Editing an antibody Fv against a Moraxellaceae antirepressor protein

The target is an antirepressor protein C-terminal domain-containing protein from Moraxellaceae.

Target sequence: MIQQNLPFVPVKSAGTTPSYCLSTVAKMLQLSPRKFIQWLATNHYIFKRQSQSAWEAYQSHVNSNLLTHHMIRIEHRSGEVSFEMQVRVTDKGINHFTQVLA

Starting Fv, with each chain numbered sequentially: VH: QVQLQESGPGLVAPSQSLSITCTVSGFSHTDYEDNWVRQPPGKGLEWLGMILSDGTTFYNSALKSRLSISKDNSKSQVFLKMNSLHTDDTARYYCAREYEINRSYWGQGTTLTVSS VL: DIVLTQSPASLSASVGETVTITCRASGNIDDDLAWYQQKQGKSPQLLVYYADDLGDGVPSRFSGSGSGTQYSLKINSLQPEDFGSYYCQHLDFDQRTFGGGTKLEIK

Predicted structure:
């Protein structure tokens, strides 16, 4: 923590514990985001339902609180609205991946 | 609809402090990474800093001593504070919310003029 | 900190031409590079991330390439809406440096 001391943002700031996008976690671990995401897929942490869909976390890793999801509302240039899943990593997940990838 | 809107003082004297607010709407969560970027008239983009979902901040190393970024999740607001203003700090100031490295949402920016 | 040097600083081209803009990093950035387009009076918009992945809704006439310290943005078959400024950005964890920019003007 450089500018703000730990402790973290209060637990109630989104109604949940803080979570982080995959690219941020990769950089915390000093890994290429592309390589980290591929490693997660190869090791069955995340998957895609179809080749063009968003990444999703396997339910066992959601249940163990390593990974979670955000749902993002997207307004396209056409005016259409769609919703997209985003895989996030919890603090527990960061600790887990630090140990496994050390 | 996602919207980021910057609001600030417009005109400030040298040596004073700047405070700019970014108000965010259209997201169902507040747990995101937010950036501040500025652009002096006729010049390029300059990254100022960011705040992570857990409140951790990082700053442009050249400006770090003068910058402070904070947020208020209950109001969906992100704040930029800059002390000891110079005329060189005249610029358009943007906030940007990063969903992922492949997608970000930008405000339209607010102009700060530093002049006596 | 990594310094990004864009070239050329400005470029004139005609509709239908193909242009290439370069971004050179002062050290290896391992493809952690994005390209942005900024039209006059507008906010920047992401074109490319991870050096060669297209952003959402970006036309396929845009492509990124490179590795290590040398990166390029290529625009095939230039359209009228492509004129504006282009910036590369290194997306390091704690420093998000922009290049100096390239202004693309109609010839």
């Amino acid at each position: 923590m450089i500018q703000q001391n730990l402790p973290f943002v209060p637990v109630k700031s989104a109604g949940t514990t803080p979570s982080y996008c995959l690219s941020t976690v990769a950089k915390m671990l000093q890994l290429s985001p592309r390589k980290f995401i591929q490693w997660l897929a190869t090791n069955h942490y995340i998957f895609k339902r179809q080749s063009q869909s968003a990444w999703e976390a396997y339910q066992s890793h959601v249940n163990s609180n390593l990974l979670t999801h955000h749902m993002i509302r997207i307004e396209h240039r056409s005016g259409e609205v769609s919703f997209e899943m985003q895989v996030r990593v919890t603090d527990k997940g960061i600790n887990h991946f630090t140990q496994v990838l050390a | 609809q996602v919207q980021l809107q910057e609001s600030g003082p417009g005109l400030v004297a040298p040596s004073q402090s700047l405070s700019i607010t970014c108000t965010v709407s259209g997201f169902s969560h507040t747990d995101y990474e937010d950036n501040w970027v500025r652009q002096p008239p006729g010049k390029g983009l300059e990254w100022l800093g960011m705040i992570l979902s857990d409140g951790t901040t990082f700053y442009n190393s050249a400006l770090k001593s003068r910058l402070s970024i904070s947020k208020d999740n209950s109001k969906s607001q992100v704040f930029l504070k800059m002390n000891s203003l110079h005329t060189d700090d005249t610029a358009r100031y943007y906030c940007a919310r990063e969903y992922e490295i492949n997608r970000s949402y930008w405000g339209q920016g607010t102009t700060l003029t530093v002049s006596s | 900190d990594i310094v990004l040097t864009q070239s050329p600083a400005s470029l004139s081209a005609s509709v239908g031409e193909t242009v290439t803009i370069t971004c050179r990093a002062s050290g290896n950035i391992d493809d952690d590079l994005a390209w942005y387009q900024q039209k006059q009076g507008k906010s920047p918009q992401l074109l490319v991330y991870y050096a060669d992945d297209l952003g959402d809704g970006v036309p396929s006439r845009f492509s990124g390439s490179g590795s290590g310290t040398q990166y390029s943005l290529k625009i095939n078959s230039l359209q009228p809406e492509d004129f504006g400024s282009y910036y590369c950005q290194h997306l390091d964890f704690d420093q998000r440096t922009f290049g100096g920019g390239t202004k693309l003007e109609i010839k």

Every structure and binding outcome here is predicted by computation rather than measured.

Problem: Light-chain Tyr50 rests against target Pro33 and Arg34, and its backbone hydrogen-bonds to Arg34. If only improvements make the budget, does p.Tyr50Arg qualify?

Solution: It doesn't; predicted binding goes down, and the starting design remains the baseline. No reliable pose emerges, but arginine near target Arg34 may trade ring packing for repulsion.

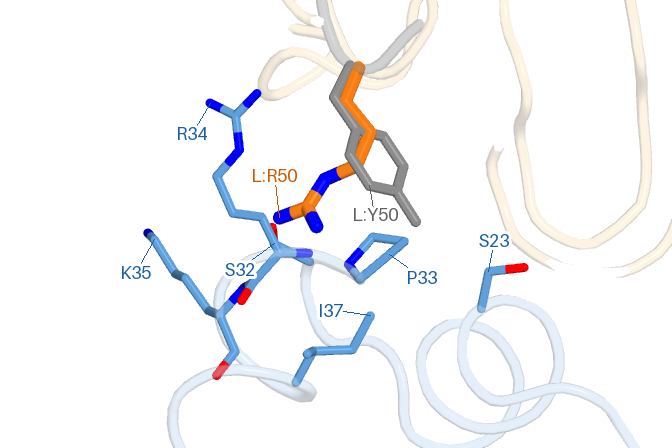
Light-chain p.Tyr50Arg overlaid on the baseline pose near target Pro33 and Arg34, with the old side chain gray, the new one orange and target residues blue. In every panel, a dashed line is a polar contact in that particular model; the text counts only contacts that most of the models share.

Problem: Heavy-chain Asp31 hydrogen-bonds to target Ser19, His70 and Arg88, while light-chain Phe93 lies against target Lys27 and Met28. Is heavy-chain p.Asp31Gln + light-chain p.Phe93Asp affinity-enhancing, affinity-reducing or neutral?

Solution: Affinity-reducing, by prediction. The candidate cannot be placed with confidence, and either disturbed hydrogen bonds or lost aromatic packing could be responsible.

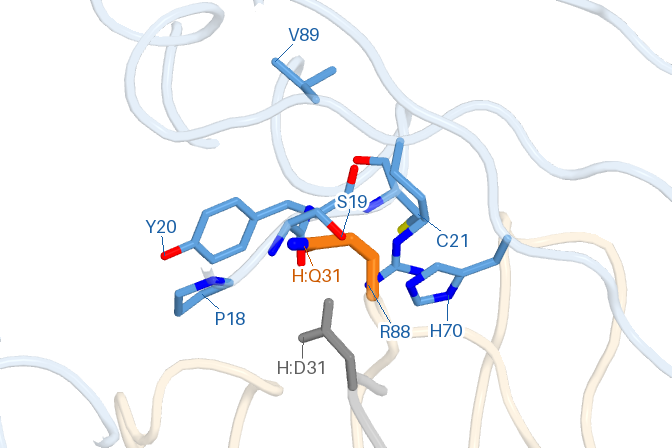
Heavy-chain p.Asp31Gln overlaid on the baseline pose near target Ser19, His70 and Arg88.

Problem: Light-chain Asp30 only grazes target Ser32 and Lys35. Could you check whether p.Asp30Ile gives the target a stronger partner than the baseline?

Solution: No, a weaker one is predicted, with no dependable pose. Such light contact explains little, though aspartate may attract target Lys35 from a distance.

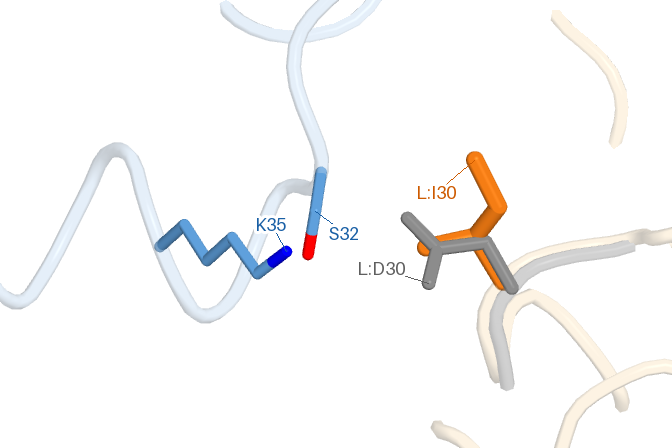
Light-chain p.Asp30Ile overlaid on the baseline pose near target Ser32 and Lys35.

Problem: Heavy-chain Tyr59 makes no lasting contact with the target. Up, down or flat: how does p.Tyr59Glu affect binding?

Solution: Flat, in the prediction, so the baseline stays. The pose shifts and heavy-chain Tyr99 picks up target Glu84 and Met85, but the glutamate finds no steady partner, which probably explains the indifference.

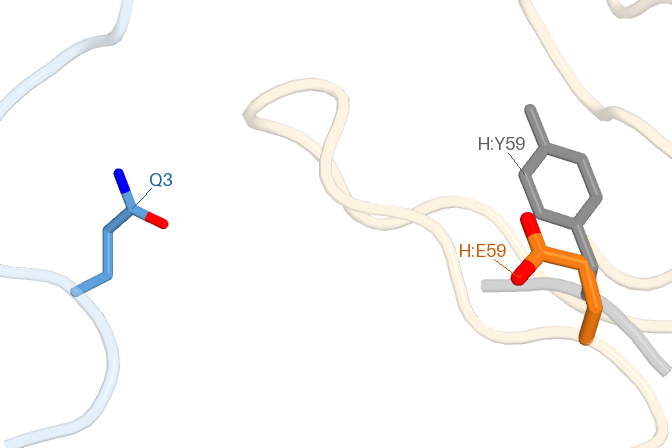
Heavy-chain p.Tyr59Glu with target Gln3.

Problem: Heavy-chain Asp31 bonds to target Ser19, His70 and Arg88, and heavy-chain Tyr99 sits against target Ile72 and Gln86. Does p.Asp31Trp + p.Tyr99Gln gain or lose affinity?

Solution: It loses predicted affinity, and its placement is uncertain. Tryptophan may crowd a polar site and glutamine may pack poorly on target Ile72, but the effects cannot be separated.

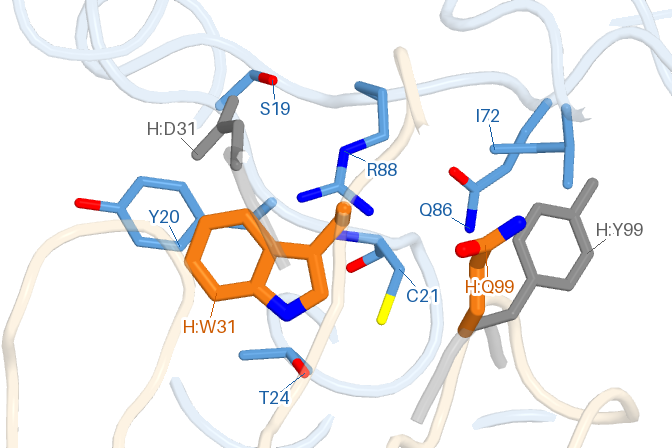
Heavy-chain p.Asp31Trp + p.Tyr99Gln overlaid on the baseline pose near target Ser19, Ile72, Gln86 and Arg88.

Problem: Light-chain Asp30 brushes target Ser32 and Lys35, and light-chain Asp32 forms a salt bridge with target Lys27. Does p.Asp30Trp + p.Asp32Tyr qualify as an improvement?

Solution: It doesn't; computed binding goes down. There is no trustworthy pose to inspect, but swapping two acids for bulky rings plausibly weakens attraction to these lysines.

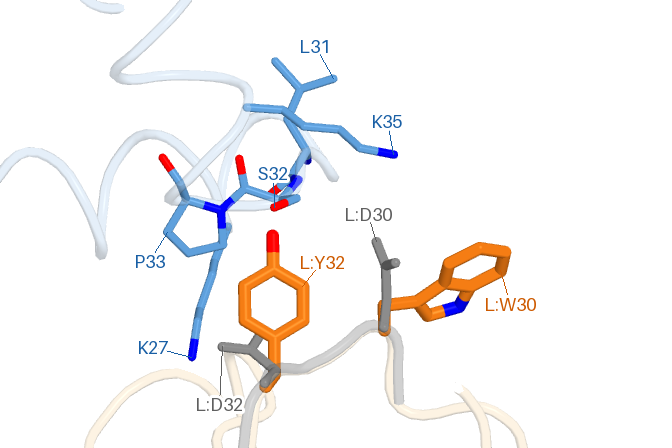
Light-chain p.Asp30Trp + p.Asp32Tyr overlaid on the baseline pose near target Lys27, Ser32 and Lys35.

Problem: Heavy-chain Tyr99, in the third binding loop, contacts target Ile72 and Gln86, with a backbone hydrogen bond to the latter. Is p.Tyr99Leu affinity-enhancing, affinity-reducing or neutral?

Solution: Affinity-enhancing, by a large predicted margin, and this candidate becomes the baseline. In a shifted pose, leucine still meets target Ile72, and its backbone bonds to both Gln86 and Arg88. Heavy-chain Glu100 gains a hydrogen bond to the backbone of target Leu22, while heavy-chain Ser28 and light-chain Leu91 lose their bonds to the target. The smaller hydrophobic side chain probably lets the loop settle more snugly.

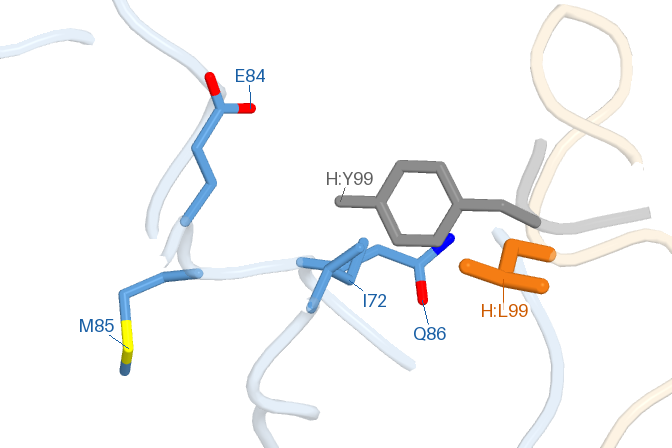
Heavy-chain p.Tyr99Leu with target Ile72 and Gln86.

Problem: Heavy-chain Arg103 forms a salt bridge with target Glu84. Does p.Arg103Met give the target a stronger partner than the new baseline?

Solution: No, a weaker one in the model. Methionine has no stable contact, the pose moves, and heavy-chain Leu99 loses its bond to target Arg88. The charge pair may help position the loop.

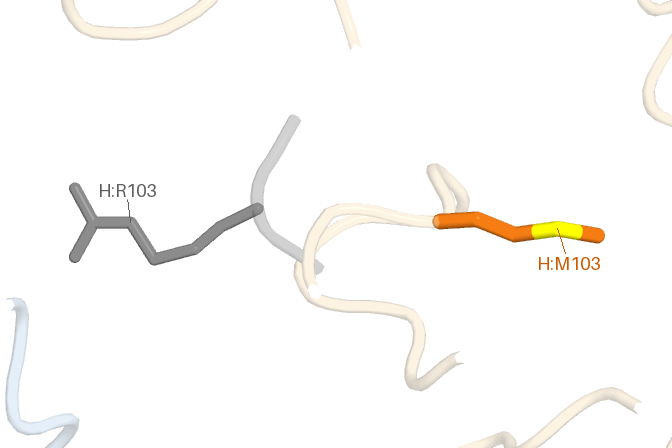
Heavy-chain p.Arg103Met, with the baseline binder overlaid on the new pose and no target residue close enough to draw.

Problem: Heavy-chain Glu100 touches target Cys21 and hydrogen-bonds to target Ser23 and the Leu22 backbone. Does p.Glu100Asp send binding up, send it down or leave it flat?

Solution: Down, as predicted for this candidate. Aspartate keeps the Cys21 and Ser23 contacts but misses Leu22. The charge is unchanged, so reach is the likely issue: aspartate is one carbon shorter.

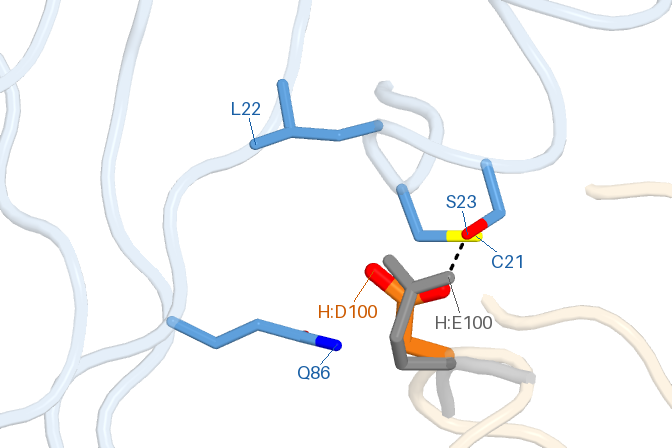
Heavy-chain p.Glu100Asp with target Cys21, Leu22 and Ser23.

Problem: Light-chain Asp53 makes a salt bridge with target Arg34. Does p.Asp53Arg gain or lose affinity compared with the baseline?

Solution: It loses a great deal of predicted affinity. Two positive charges now sit close together and presumably repel. Light-chain Asp31 forms its own bridge to target Arg34, without making up the loss.

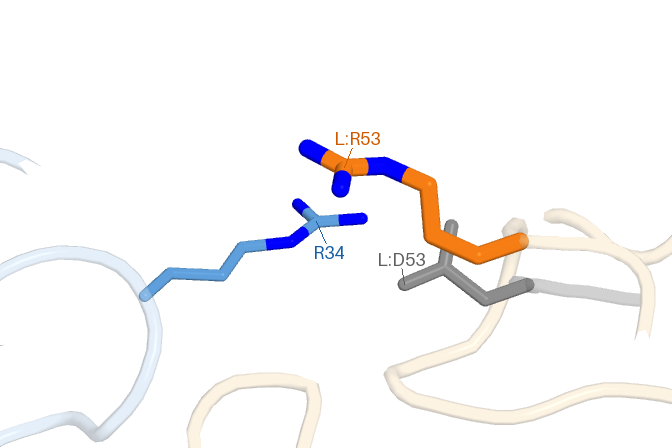
Light-chain p.Asp53Arg with target Arg34.

Problem: Light-chain p.Asp53Tyr replaces that same partner of target Arg34. Does it earn a place in a budget reserved for improvements?

Solution: It doesn't; expected binding goes down. Tyrosine leans on Arg34 but cannot form a salt bridge. Both edits here suggest that charge matters: a neutral ring costs something, and a positive side chain costs more.

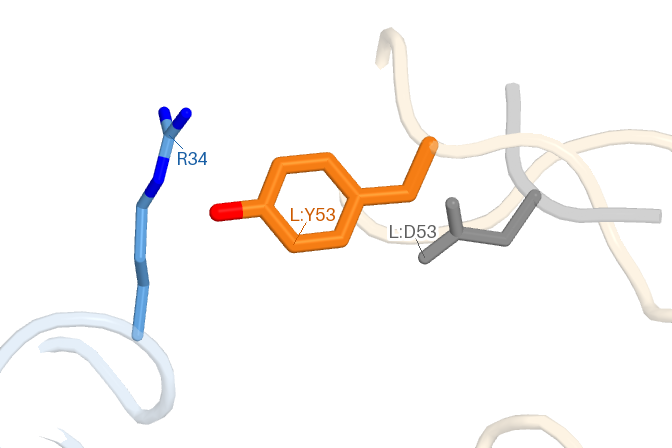
Light-chain p.Asp53Tyr with target Arg34.

Problem: Heavy-chain Tyr32 contacts target His70 and Arg88, while light-chain Tyr50 covers target Pro33 and bonds to Arg34. How would you classify the effect of heavy-chain p.Tyr32Asn + light-chain p.Tyr50Glu on affinity?

Solution: Strongly affinity-reducing, by prediction. The asparagine has no steady contact, and the glutamate hydrogen-bonds to target Arg34 but leaves Pro33. Heavy-chain Leu99 and Glu100 also lose their bonds to target Arg88 and Leu22. Lost ring packing is a plausible cause, though neither edit can be blamed alone.

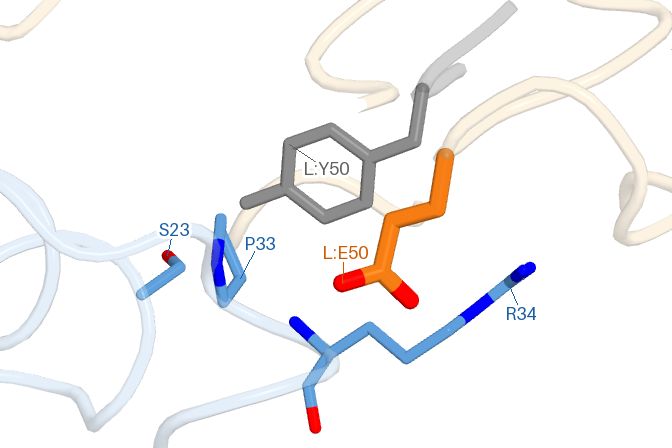
Light-chain p.Tyr50Glu with target Ser23, Pro33 and Arg34.

Problem: Heavy-chain Ser53 touches target Tyr20 and bonds to the Ser19 backbone, while heavy-chain Asn102 has no consistent contact. Could you check whether p.Ser53Pro + p.Asn102Asp makes a stronger partner?

Solution: Yes, a stronger partner is predicted, and both edits join the baseline. Proline nestles against target Tyr20 and Thr24, and the aspartate remains unengaged. The pose shifts, bringing heavy-chain Val2 onto target Glu75 and breaking heavy-chain Asp31's bonds to target Ser19. Proline may improve packing, and the added acid may suit a positively charged site, but their contributions are unresolved.

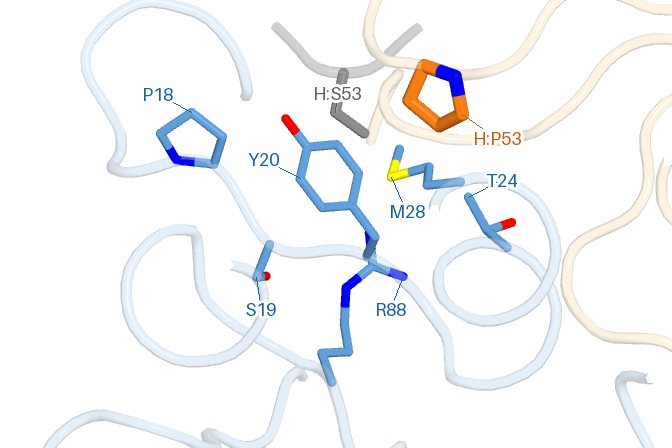
Heavy-chain p.Ser53Pro with target Ser19, Tyr20 and Thr24.

Problem: Heavy-chain Thr30 has no regular partner on the target. Up, down or flat: what does p.Thr30Ile do to binding?

Solution: Down, according to the model. Isoleucine just skims target Arg88, while neighboring heavy-chain His29 trades target His70 and Met71 for Ile72. The cost may come from rearranging the loop.

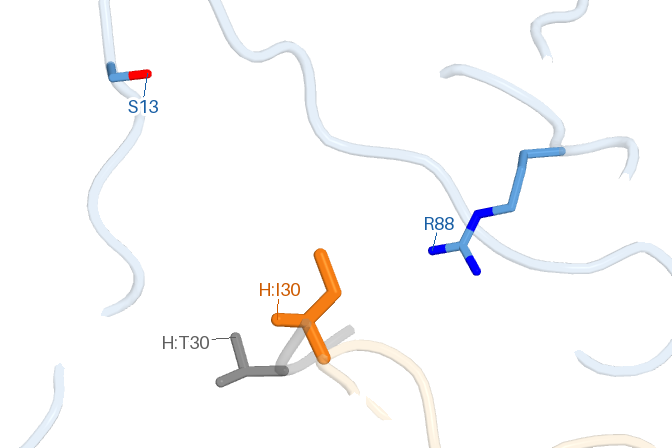
Heavy-chain p.Thr30Ile with target Ser13 and Arg88.

Problem: Heavy-chain Tyr105 lies along target Glu75 and hydrogen-bonds to its backbone. Does p.Tyr105Arg gain or lose affinity?

Solution: It loses computed affinity. Despite their opposite charges, arginine hardly meets Glu75, and heavy-chain Val2 lets go of it too. Tyrosine's shape and hydrogen bond seem more useful here than a positive charge.

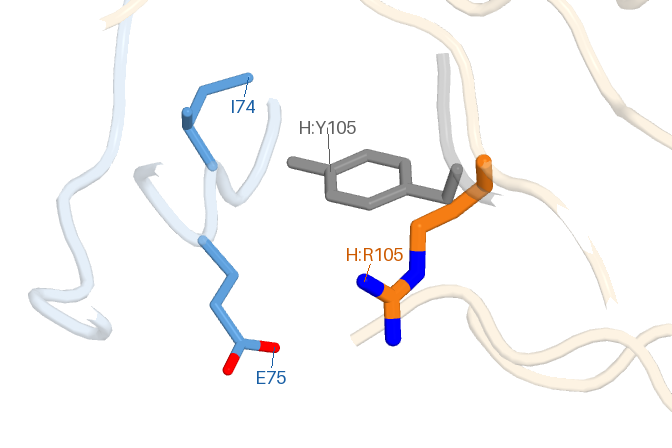
Heavy-chain p.Tyr105Arg with target Ile74 and Glu75.

Problem: Heavy-chain Asp31 now holds target Arg88 through a salt bridge and a backbone hydrogen bond. Does p.Asp31Asn qualify as an improvement?

Solution: It doesn't; predicted binding falls sharply. The backbone bond survives, but the salt bridge goes, the pose shifts and heavy-chain Val2 leaves target Glu75. Asparagine is nearly the same size as aspartate, which points to charge as the missing ingredient.

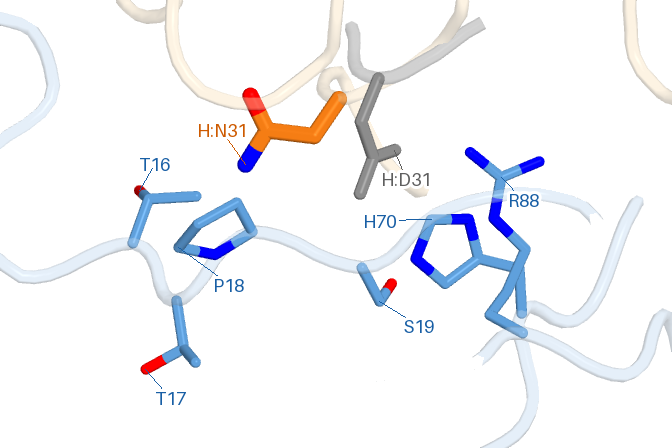
Heavy-chain p.Asp31Asn with target Ser19, His70 and Arg88.

The best design carries heavy-chain p.Ser53Pro + p.Tyr99Leu + p.Asn102Asp and an unchanged light chain. It has a confidently modelled interface and is predicted to bind far better than the start.

Final Fv: VH: QVQLQESGPGLVAPSQSLSITCTVSGFSHTDYEDNWVRQPPGKGLEWLGMILPDGTTFYNSALKSRLSISKDNSKSQVFLKMNSLHTDDTARYYCARELEIDRSYWGQGTTLTVSS VL: DIVLTQSPASLSASVGETVTITCRASGNIDDDLAWYQQKQGKSPQLLVYYADDLGDGVPSRFSGSGSGTQYSLKINSLQPEDFGSYYCQHLDFDQRTFGGGTKLEIK

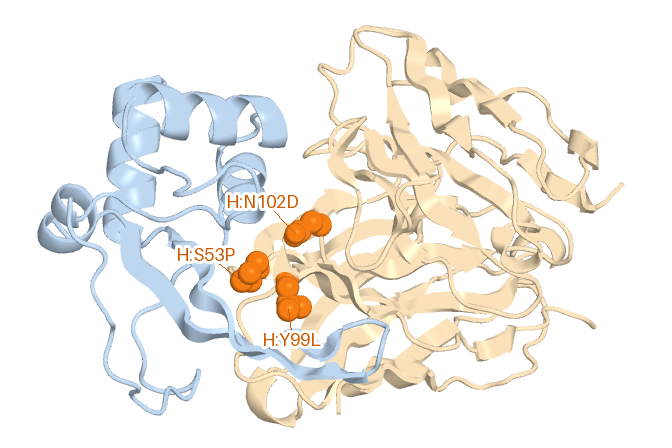
The final complex, with the target pale blue, the binder pale orange and the side chains that differ from the start as orange spheres.

The predictions favor a binder that meets this target's positive charges with acids. In the final model, heavy-chain Asp31 pairs with target Arg88, heavy-chain Glu33 and Glu98 with target Lys27, and light-chain Asp30 with target Lys35. Heavy-chain position 100 prefers glutamate, long enough to reach the backbone of target Leu22. Light-chain Asp53 and heavy-chain Arg103 also look worth keeping, although their salt bridges belong to earlier poses.

For fit, the predictions favor leucine over tyrosine at heavy-chain 99, and tyrosines at heavy-chain 105, against target Glu75, and light-chain 50, against target Pro33, Arg34 and Ile37. Heavy-chain Pro53 and Asp102 are supported only as a pair. The edits to avoid are those that put a positive charge beside target Arg34, neutralize heavy-chain Asp31, shorten heavy-chain Glu100 or place isoleucine at position 30 of either binder chain.